Sequence Changes in a Minibinder Directed at a Baetidae C-Type Lectin Domain

Target sequence: MIFKISLLLSFIILQASANEKVNIGGKEYFISTDELTWTKAADACHAMQMKMYAIESDEENTAVFDYLNTNGYDSIYLWTGGKELNDTATTDGIWTWVDLDLTFGFTDWASTRPNPFARHFCVYLSTWSWSNYWLDGDCGAPNKYICETY

Starting binder sequence: MSLPEEYYEIVKEELKKDDREEIIKKFKEIYEEIQKVAEEILKKEGKSDIEVEKLGNLFEAYIVGLEKGVDLEKLKEKIKKSYEELLESLK

This is the structural model for those sequences.
């Protein structure tokens, strides 16, 4: 009886953790279960008084990916706050963390990305344990998303 | 049968093989086909096709896993699970 009640409570907590705020490396993040376009995801983060995840260092990037890979967010795709500043067809586009008004310094692109021949202006994560990297995507595509505290 | 369902029939046959390089070659052929379809749709419609983009992302991840030497049994299990999840999400 007691073990069954404990298991049920643990299962309920696991279900709730899929769409709740989490602490990673002393910073608070929100990982959605809903899929939204990039703009609607940004609005959702801002409505919670958070920003979209801005990846400023290898340390942060690694810690967040490790958490995602080991806590039920493996093999999913998540919008970040990264977006191309101008809409040109050149390979020299300027990428920024929109909520910080900050151009990219650290990057972790998949080897084929950014794709200069696609209209992919928004940045999302691939969270496969062997394919943890950034992808460029159509901002109008629905994806899950990740917010962080300011 | 939809394009993701047609490719899954091929994927299931590839998952029966033990020759990693043979699987990589086939998945790269599919990935190139998907990329060509994606480019044609973008050119014709002025926007991406979400289904085609998701397919491309899956095959990209599969190829990377195969190339990095991820345990073949573990990789096949994850390929099957992720592909079936994609198919369910498209219903």
């Amino acid at each position: 009886m007691i073990f069954k009640i404990s298991l049920l409570l643990s299962f309920i907590i696991l279900q709730a953790s899929a769409n709740e705020k989490v602490n990673i490396g002393g910073k608070e993040y929100f990982i959605s279960t809903d899929e939204l376009t990039w703009t609607k995801a940004a609005d959702a983060c801002h409505a919670m008084q958070m920003k979209m995840y801005a990846i400023e260092s290898d340390e942060e990037n690694t810690a967040v990916f490790d958490y995602l890979n080991t806590n039920g967010y493996d093999s999913i795709y998540l919008w970040t706050g990264g977006k191309e500043l101008n809409d040109t067809a050149t390979t020299d586009g300027i990428w920024t963390w929109v909520d910080l008004d900050l151009t990219f310094g650290f990057t972790d692109w998949a080897s084929t990305r950014p794709n200069p021949f696609a209209r992919h202006f928004c940045v999302y994560l691939s969270t496969w344990s062997w394919s943890n990297y950034w992808l460029d995507g159509d901002c109008g595509a629905p994806n899950k998303y990740i917010c962080e505290t300011y | 049968m939809s394009l993701p369902e047609e490719y899954y029939e091929i994927v299931k046959e590839e998952l029966k093989k033990d020759d990693r390089e043979e699987i990589i070659k086939k998945f790269k052929e599919i990935y190139e086909e998907i990329q060509k379809v994606a480019e044609e749709i973008l050119k014709k419609e002025g926007k991406s096709d979400i289904e085609v983009e998701k397919l491309g992302n899956l095959f990209e991840a599969y190829i990377v896993g195969l190339e990095k030497g991820v345990d073949l049994e573990k990789l096949k299990e994850k390929i099957k699970k992720s592909y079936e999840e994609l198919l369910e999400s498209l219903k």

The target is a C-type lectin domain-containing protein from Baetidae, and the sequence shown may be a single domain of it. The binder is a helical miniprotein of 91 residues. All structures described here are computed, and the effect of each mutation is inferred from the modelled interface rather than measured.

The site consists mostly of target loops, together with strand residues such as Tyr77 and Tyr124. In the starting model, the binder's third helix runs past the target's Tyr77, Thr112, Arg113 and Tyr124 toward Trp128 and Trp130. The fourth helix also meets these tryptophans and reaches the target's Asp74, while the second helix and the loop after it lie against Ala118, Arg119 and Asp138. Each variant is made from, and compared with, the best design so far, called the template.

1. With E60P, in the third helix, predicted affinity falls sharply. The binder's Glu60 forms a hydrogen bond with the target's Thr112 and a salt bridge with Arg113. Proline can supply neither, and it lacks the backbone amide hydrogen that a helix needs. The variant has no reliable docked arrangement, so lost contacts cannot be distinguished from a disturbed helix.

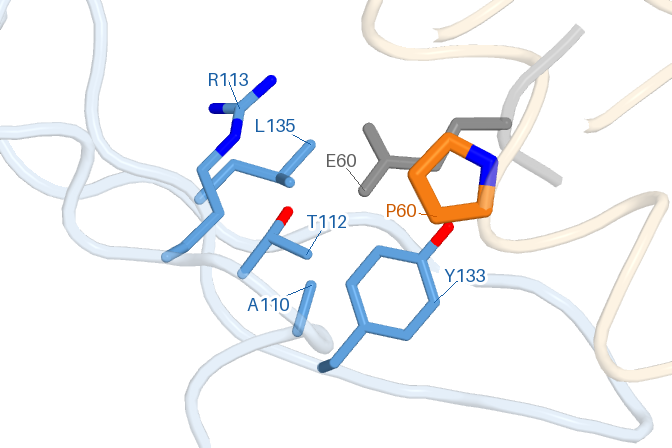
E60P beside the target's Thr112, Arg113 and Tyr133, with the old side chain in gray, the new one in orange and target residues in blue. The close-ups each come from a single predicted structure, whose polar contacts are dashed; only those that persist from model to model count as bonds in the text.

2. E60A, at the same position, is predicted to be damaging. Ala60 only grazes the target's Tyr133, and the bonds to Thr112 and Arg113 disappear. Further away, the binder's Leu42 shifts from the target's Arg119 to Phe117, and Ser48 from Asp138 to His120. Because alanine suits a helix well, the result suggests that the carboxylate itself matters, with proline having imposed an additional backbone penalty.

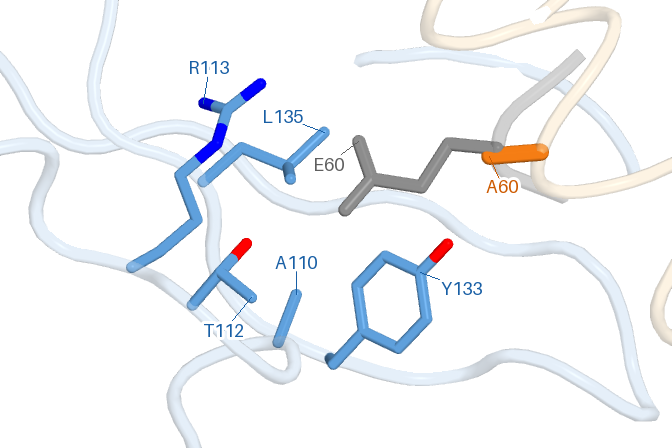
E60A with the target's Thr112, Arg113 and Tyr133.

3. L75Q, in the fourth helix, brings a large drop in predicted affinity. The binder's Leu75 rests on the target's Trp130, as do Val64, Val70 and Lys78. Glutamine is of similar size but polar, and is probably a poor partner for the broad indole ring. The model cannot place this variant with confidence, so its new contacts are unknown.

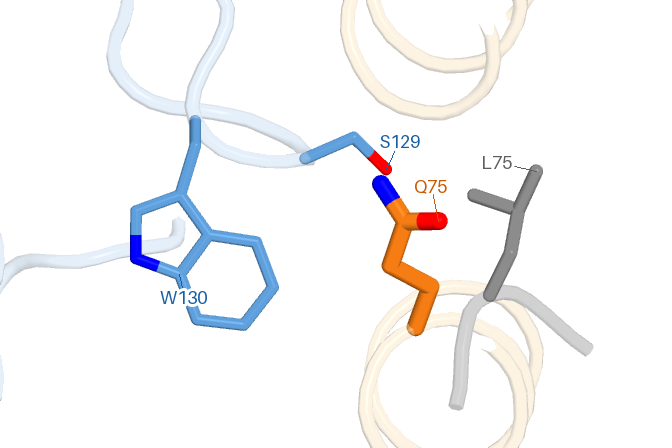
L75Q next to the target's Ser129 and Trp130.

4. K78Y, also in the fourth helix, is predicted to be severely damaging. The binder's Lys78 has two roles: its long side chain lies against the target's Trp130, and its charged tip pairs with Asp74. Tyrosine removes the charge and replaces a flexible chain with a rigid ring. Either change could be responsible, and no dependable binding geometry emerges to separate them.

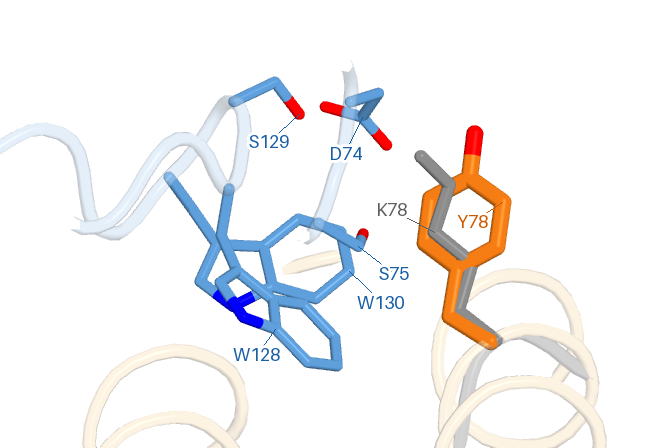
K78Y near the target's Asp74, Trp128 and Trp130, with the variant laid onto the earlier design's pose.

5. When Y31W in the second helix is combined with K68F in the third, predicted affinity falls steeply. The binder's Tyr31 makes only marginal contact with the target's Thr112, whereas Lys68 donates a hydrogen bond to the backbone of Trp130. Phenylalanine cannot make that bond, and tryptophan adds bulk at the margin of the interface. The placement of the variant is uncertain, and neither mutation can be blamed individually.

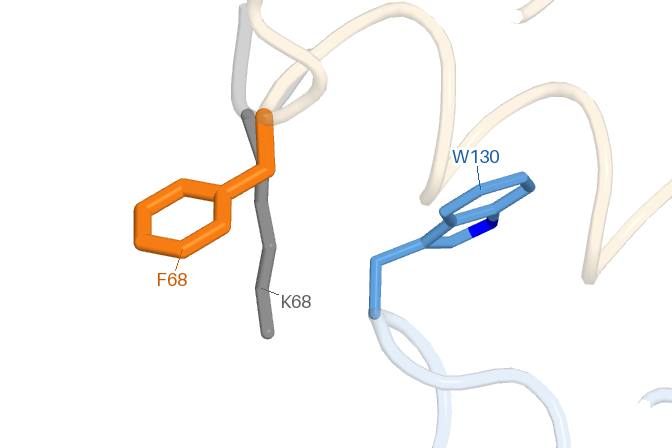
K68F beside the target's Trp130, with the variant laid onto the earlier design's pose.

6. K78W lowers predicted affinity. The binder's new tryptophan still packs against the target's Trp130, but the salt bridge to Asp74 is gone. Elsewhere, the binder's Glu53 gains a hydrogen bond to the target's His120, while Asn57 leaves Tyr77. Both aromatic replacements at position 78 therefore do worse than lysine, which suggests that ring packing does not make up for the ion pair.

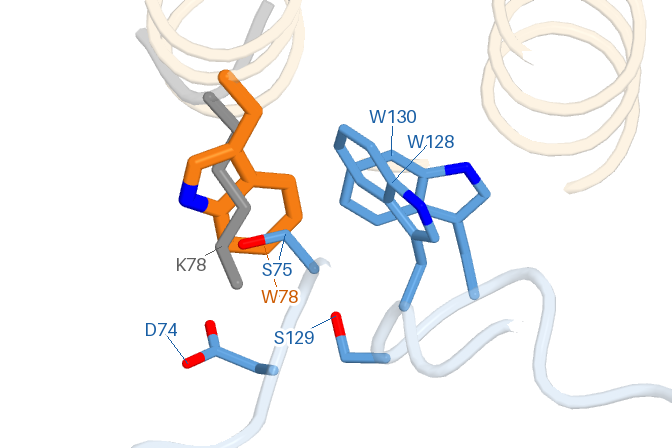
K78W with the target's Asp74, Ser75 and Trp130.

7. The pairing of G65A, in the third helix, with K78R is predicted to be damaging. The binder's Gly65 lies just within reach of the target's Trp130, where an added methyl group might crowd the ring. Arginine keeps the charge that Lys78 offers to Asp74, but carries it on a larger, flatter group. With two mutations and no trustworthy model of the complex, both explanations remain conjecture.

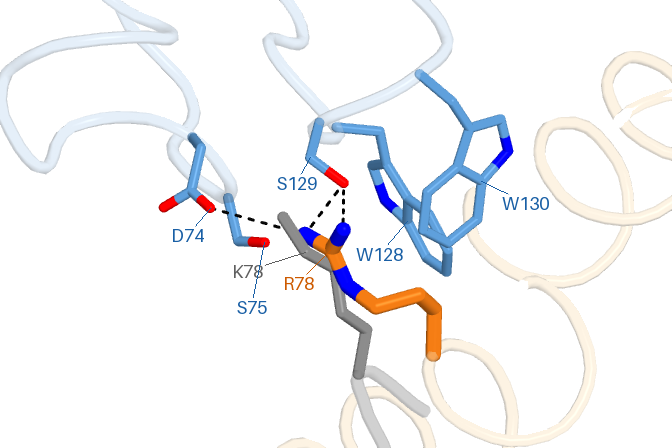
K78R near the target's Asp74, Trp128 and Trp130.

8. Predicted affinity falls heavily with V64P. The binder's Val64 sits in the third helix and packs against the target's Trp130. Proline is also nonpolar, so the likelier cause is distortion of a helix that carries much of the interface. The variant does not settle into a well-defined position on the target, leaving this interpretation unconfirmed.

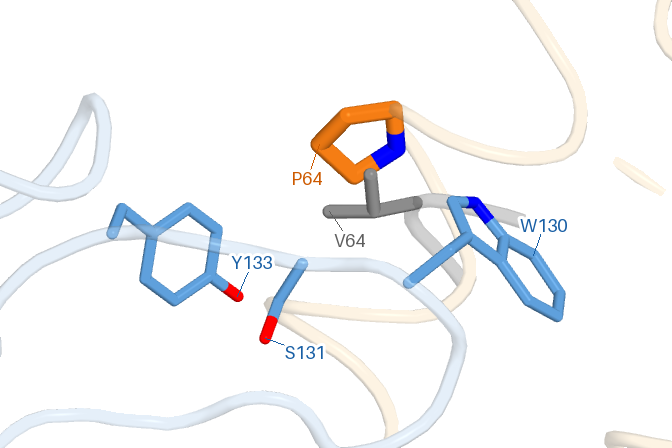
V64P beside the target's Trp130, Ser131 and Tyr133.

9. With S48H, in the loop between the second and third helices, predicted affinity rises sharply. The binder's Ser48 engages only the target's Asp138, through packing and hydrogen bonds. His48 gives up those bonds but still packs on Asp138, and now also lies against Ala118 and His120, hydrogen-bonding to the backbone of the former and to the latter. The binder's Glu53 gains a hydrogen bond to His120 as well. A larger ring with polar nitrogens appears well suited to bridging these target loops. This variant becomes the template.

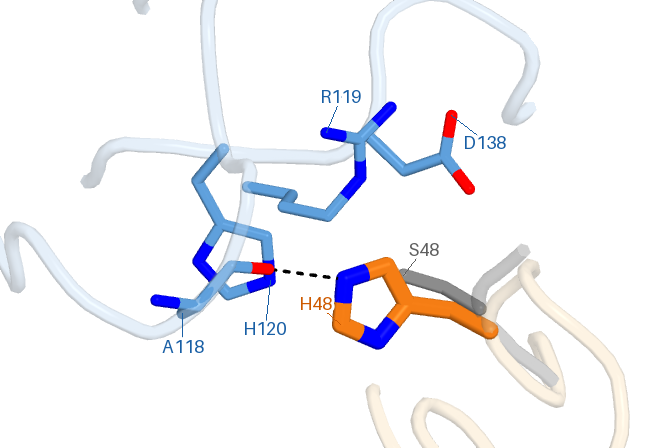
S48H among the target's Ala118, Arg119, His120 and Asp138.

10. Q35Y, in the second helix, is predicted to be damaging. The binder's Gln35 has no consistent contact with the target, and tyrosine merely brushes the target's Phe117. Meanwhile, the binder's His48 loses its hydrogen bond to the backbone of Ala118. A marginal aromatic contact seems to come at the expense of a more useful polar one.

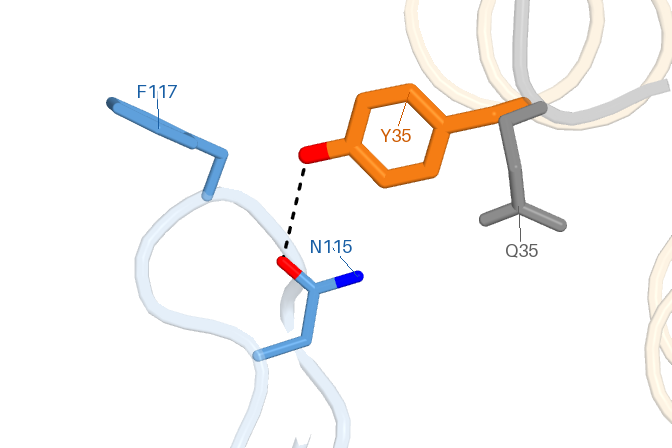
Q35Y near the target's Asn115 and Phe117.

11. Y62D, in the third helix, reduces predicted affinity. The binder's Tyr62 packs against the target's Trp128, whereas aspartate forms a hydrogen bond with Ser129. The binder's Ala61 and Val64 gain contacts with the target's Tyr133, and Lys78 bonds to the backbone of Asp74, but Asn57 loses its packing on Tyr77. Exchanging a ring for a negative charge beside a tryptophan may cost more than the new contacts return.

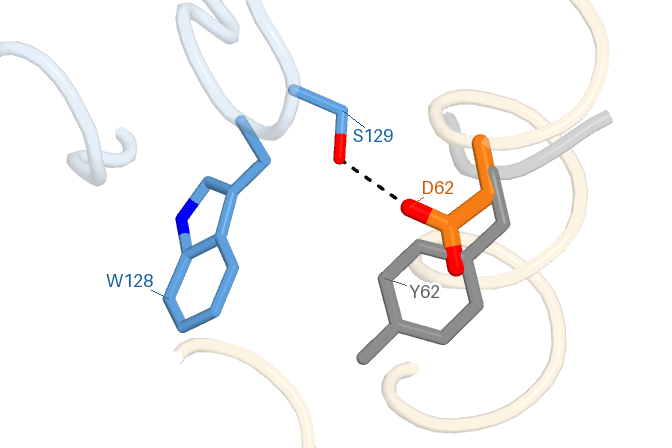
Y62D beside the target's Trp128 and Ser129.

12. K54R, early in the third helix, is predicted to be advantageous. The binder's Lys54 pairs with the target's Glu35 in the starting model, but has no stable partner in the present template. Arg54 hydrogen-bonds to the backbone of the target's Pro142, plausibly helped by its longer reach and multiple donor groups. The binder's Ala61 and Val64 also engage the target's Tyr133, while Ile50 leaves Ala141. K54R joins S48H in the template.

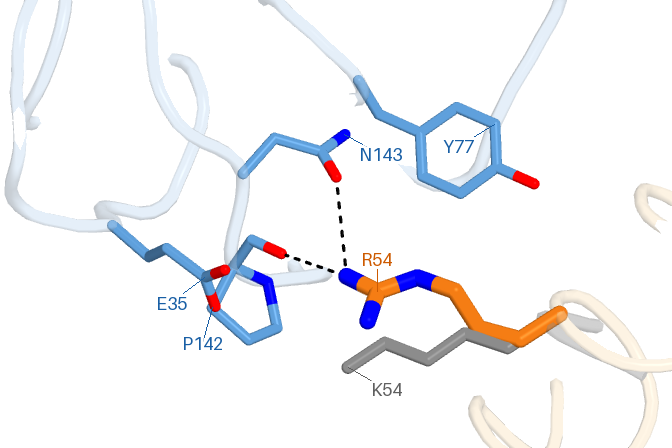
K54R with the target's Glu35, Tyr77, Pro142 and Asn143.

13. Introduced into the template that now carries Arg54, Q35Y again lowers predicted affinity. Where glutamine has no regular partner, tyrosine this time packs fully on the target's Phe117, joined by the binder's Glu39 and Leu42. However, Leu42 leaves the target's Arg119, and His48, although it gains packing on Phe121, loses its hydrogen bonds to Ala118 and His120. In both backgrounds, then, reaching toward Phe117 coincides with disruption around His48, which may explain the decline.

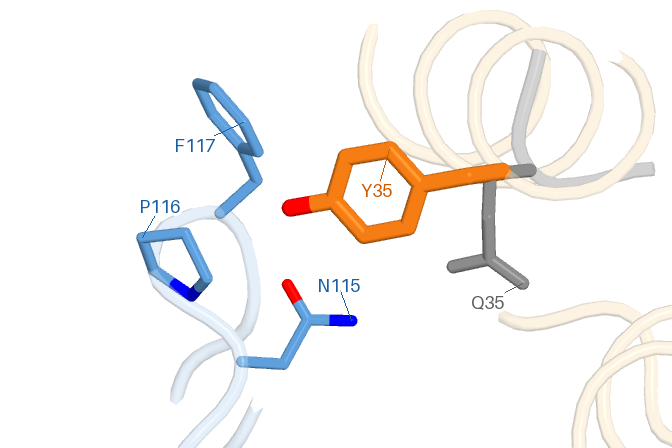
Q35Y with the target's Asn115, Pro116 and Phe117.

14. Predicted affinity falls with L58F, in the third helix. The binder's Leu58 lightly touches the target's Tyr77 and Trp128, and phenylalanine packs against both. The binder's Ile50 regains the target's Ala141, but Val64 loses Tyr133, and the backbone hydrogen bond of Ala61 moves from Tyr133 to Trp130. The larger ring may improve local packing while pushing the helix out of a better position.

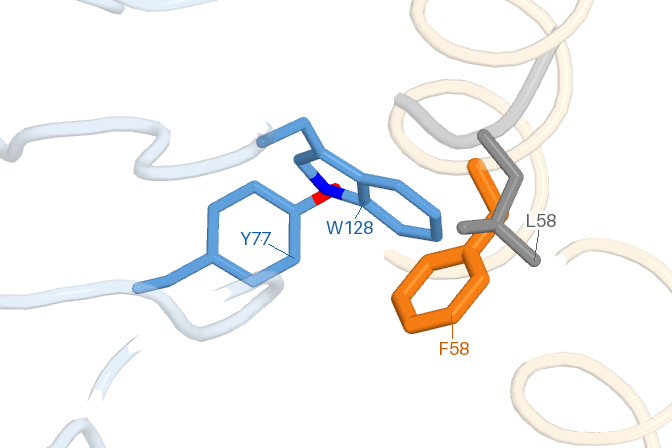
L58F with the target's Tyr77 and Trp128.

15. Together, N57D and Y62S, both in the third helix, raise predicted affinity. The binder's Asp57 retains the asparagine's packing on the target's Tyr77 and its hydrogen bond to Tyr124, while the hydrogen bond to Arg113 becomes a salt bridge. Ser62 has little of the tyrosine's contact with the target's Trp128, but the binder's Leu58 and Ile79 now pack on that ring. Lys78 adds a contact with the target's Ser129, and His48 loses its bond to His120. The new ion pair may help, as may repacking around a small, neutral residue, but neither mutation is tested alone. Unlike the Y62D result, this one shows that the ring at position 62 can be spared in some settings. Both mutations enter the template.

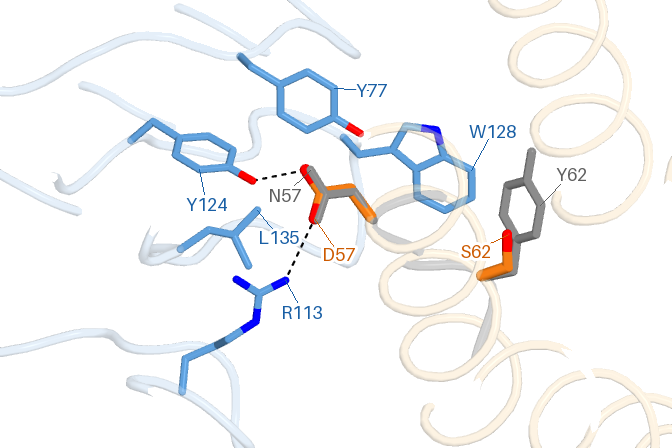
N57D and Y62S with the target's Tyr77, Arg113, Tyr124 and Trp128.

16. I79K, in the fourth helix, is predicted to be highly damaging. The binder's Ile79 packs against the target's Trp128, whereas lysine finds no lasting contact. The binder's Leu75 also loses that tryptophan, and Ser82 exchanges its hydrogen bond to it for simple packing. Renewed contact between the binder's Ile50 and the target's Ala141 does not compensate. A charged residue here probably breaks up the nonpolar surface that receives Trp128.

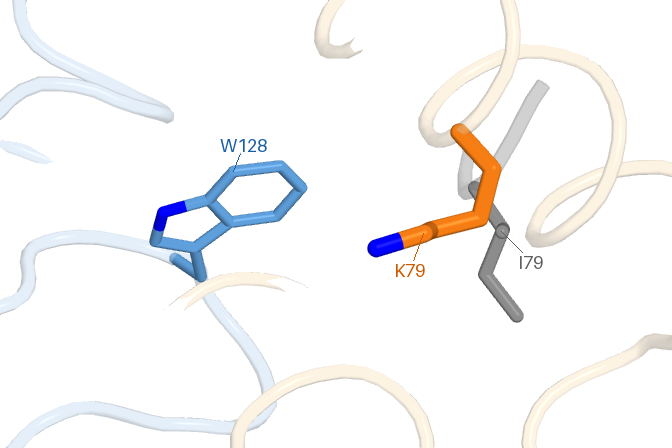
I79K beside the target's Trp128.

The best design overall is variant 15, which carries S48H, K54R, N57D and Y62S. Its interface is modelled with confidence, and its predicted affinity is far above that of the starting binder.

Final binder sequence: MSLPEEYYEIVKEELKKDDREEIIKKFKEIYEEIQKVAEEILKKEGKHDIEVERLGDLFEASIVGLEKGVDLEKLKEKIKKSYEELLESLK

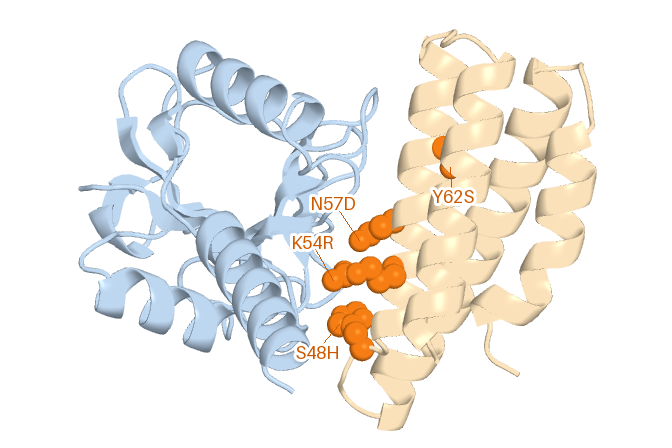
The final complex, with the target in pale blue, the binder in pale orange and the side chains that differ from the start as orange spheres.

The predictions favor a binder that surrounds the target's Trp128 and Trp130 with aliphatic side chains, supplied here by Leu58, Val70, Leu75 and Ile79, with Ala61 and Val64 also meeting the target's Tyr133. Lysines border this patch: the binder's Lys78 combines tryptophan packing with a salt bridge to the target's Asp74, and Lys68 bonds to the backbone of Trp130. Opposite the target's Arg113, the models favor acidic residues, namely glutamate at binder position 60 and, with the caveat that it arrives alongside Ser62, aspartate at 57. Histidine at binder position 48 suits the target's Ala118, His120 and Asp138, and arginine at 54 reaches Pro142 and Asn143.

The same predictions argue against proline within the third helix, a polar residue at binder position 75, lysine at 79, aspartate at 62 and loss of the charge at 60 or 78. Aromatic replacements at positions 35, 58 and 78 all lower predicted affinity, even where they pack against the target, so added bulk appears worthwhile only when the surrounding interactions can accommodate it.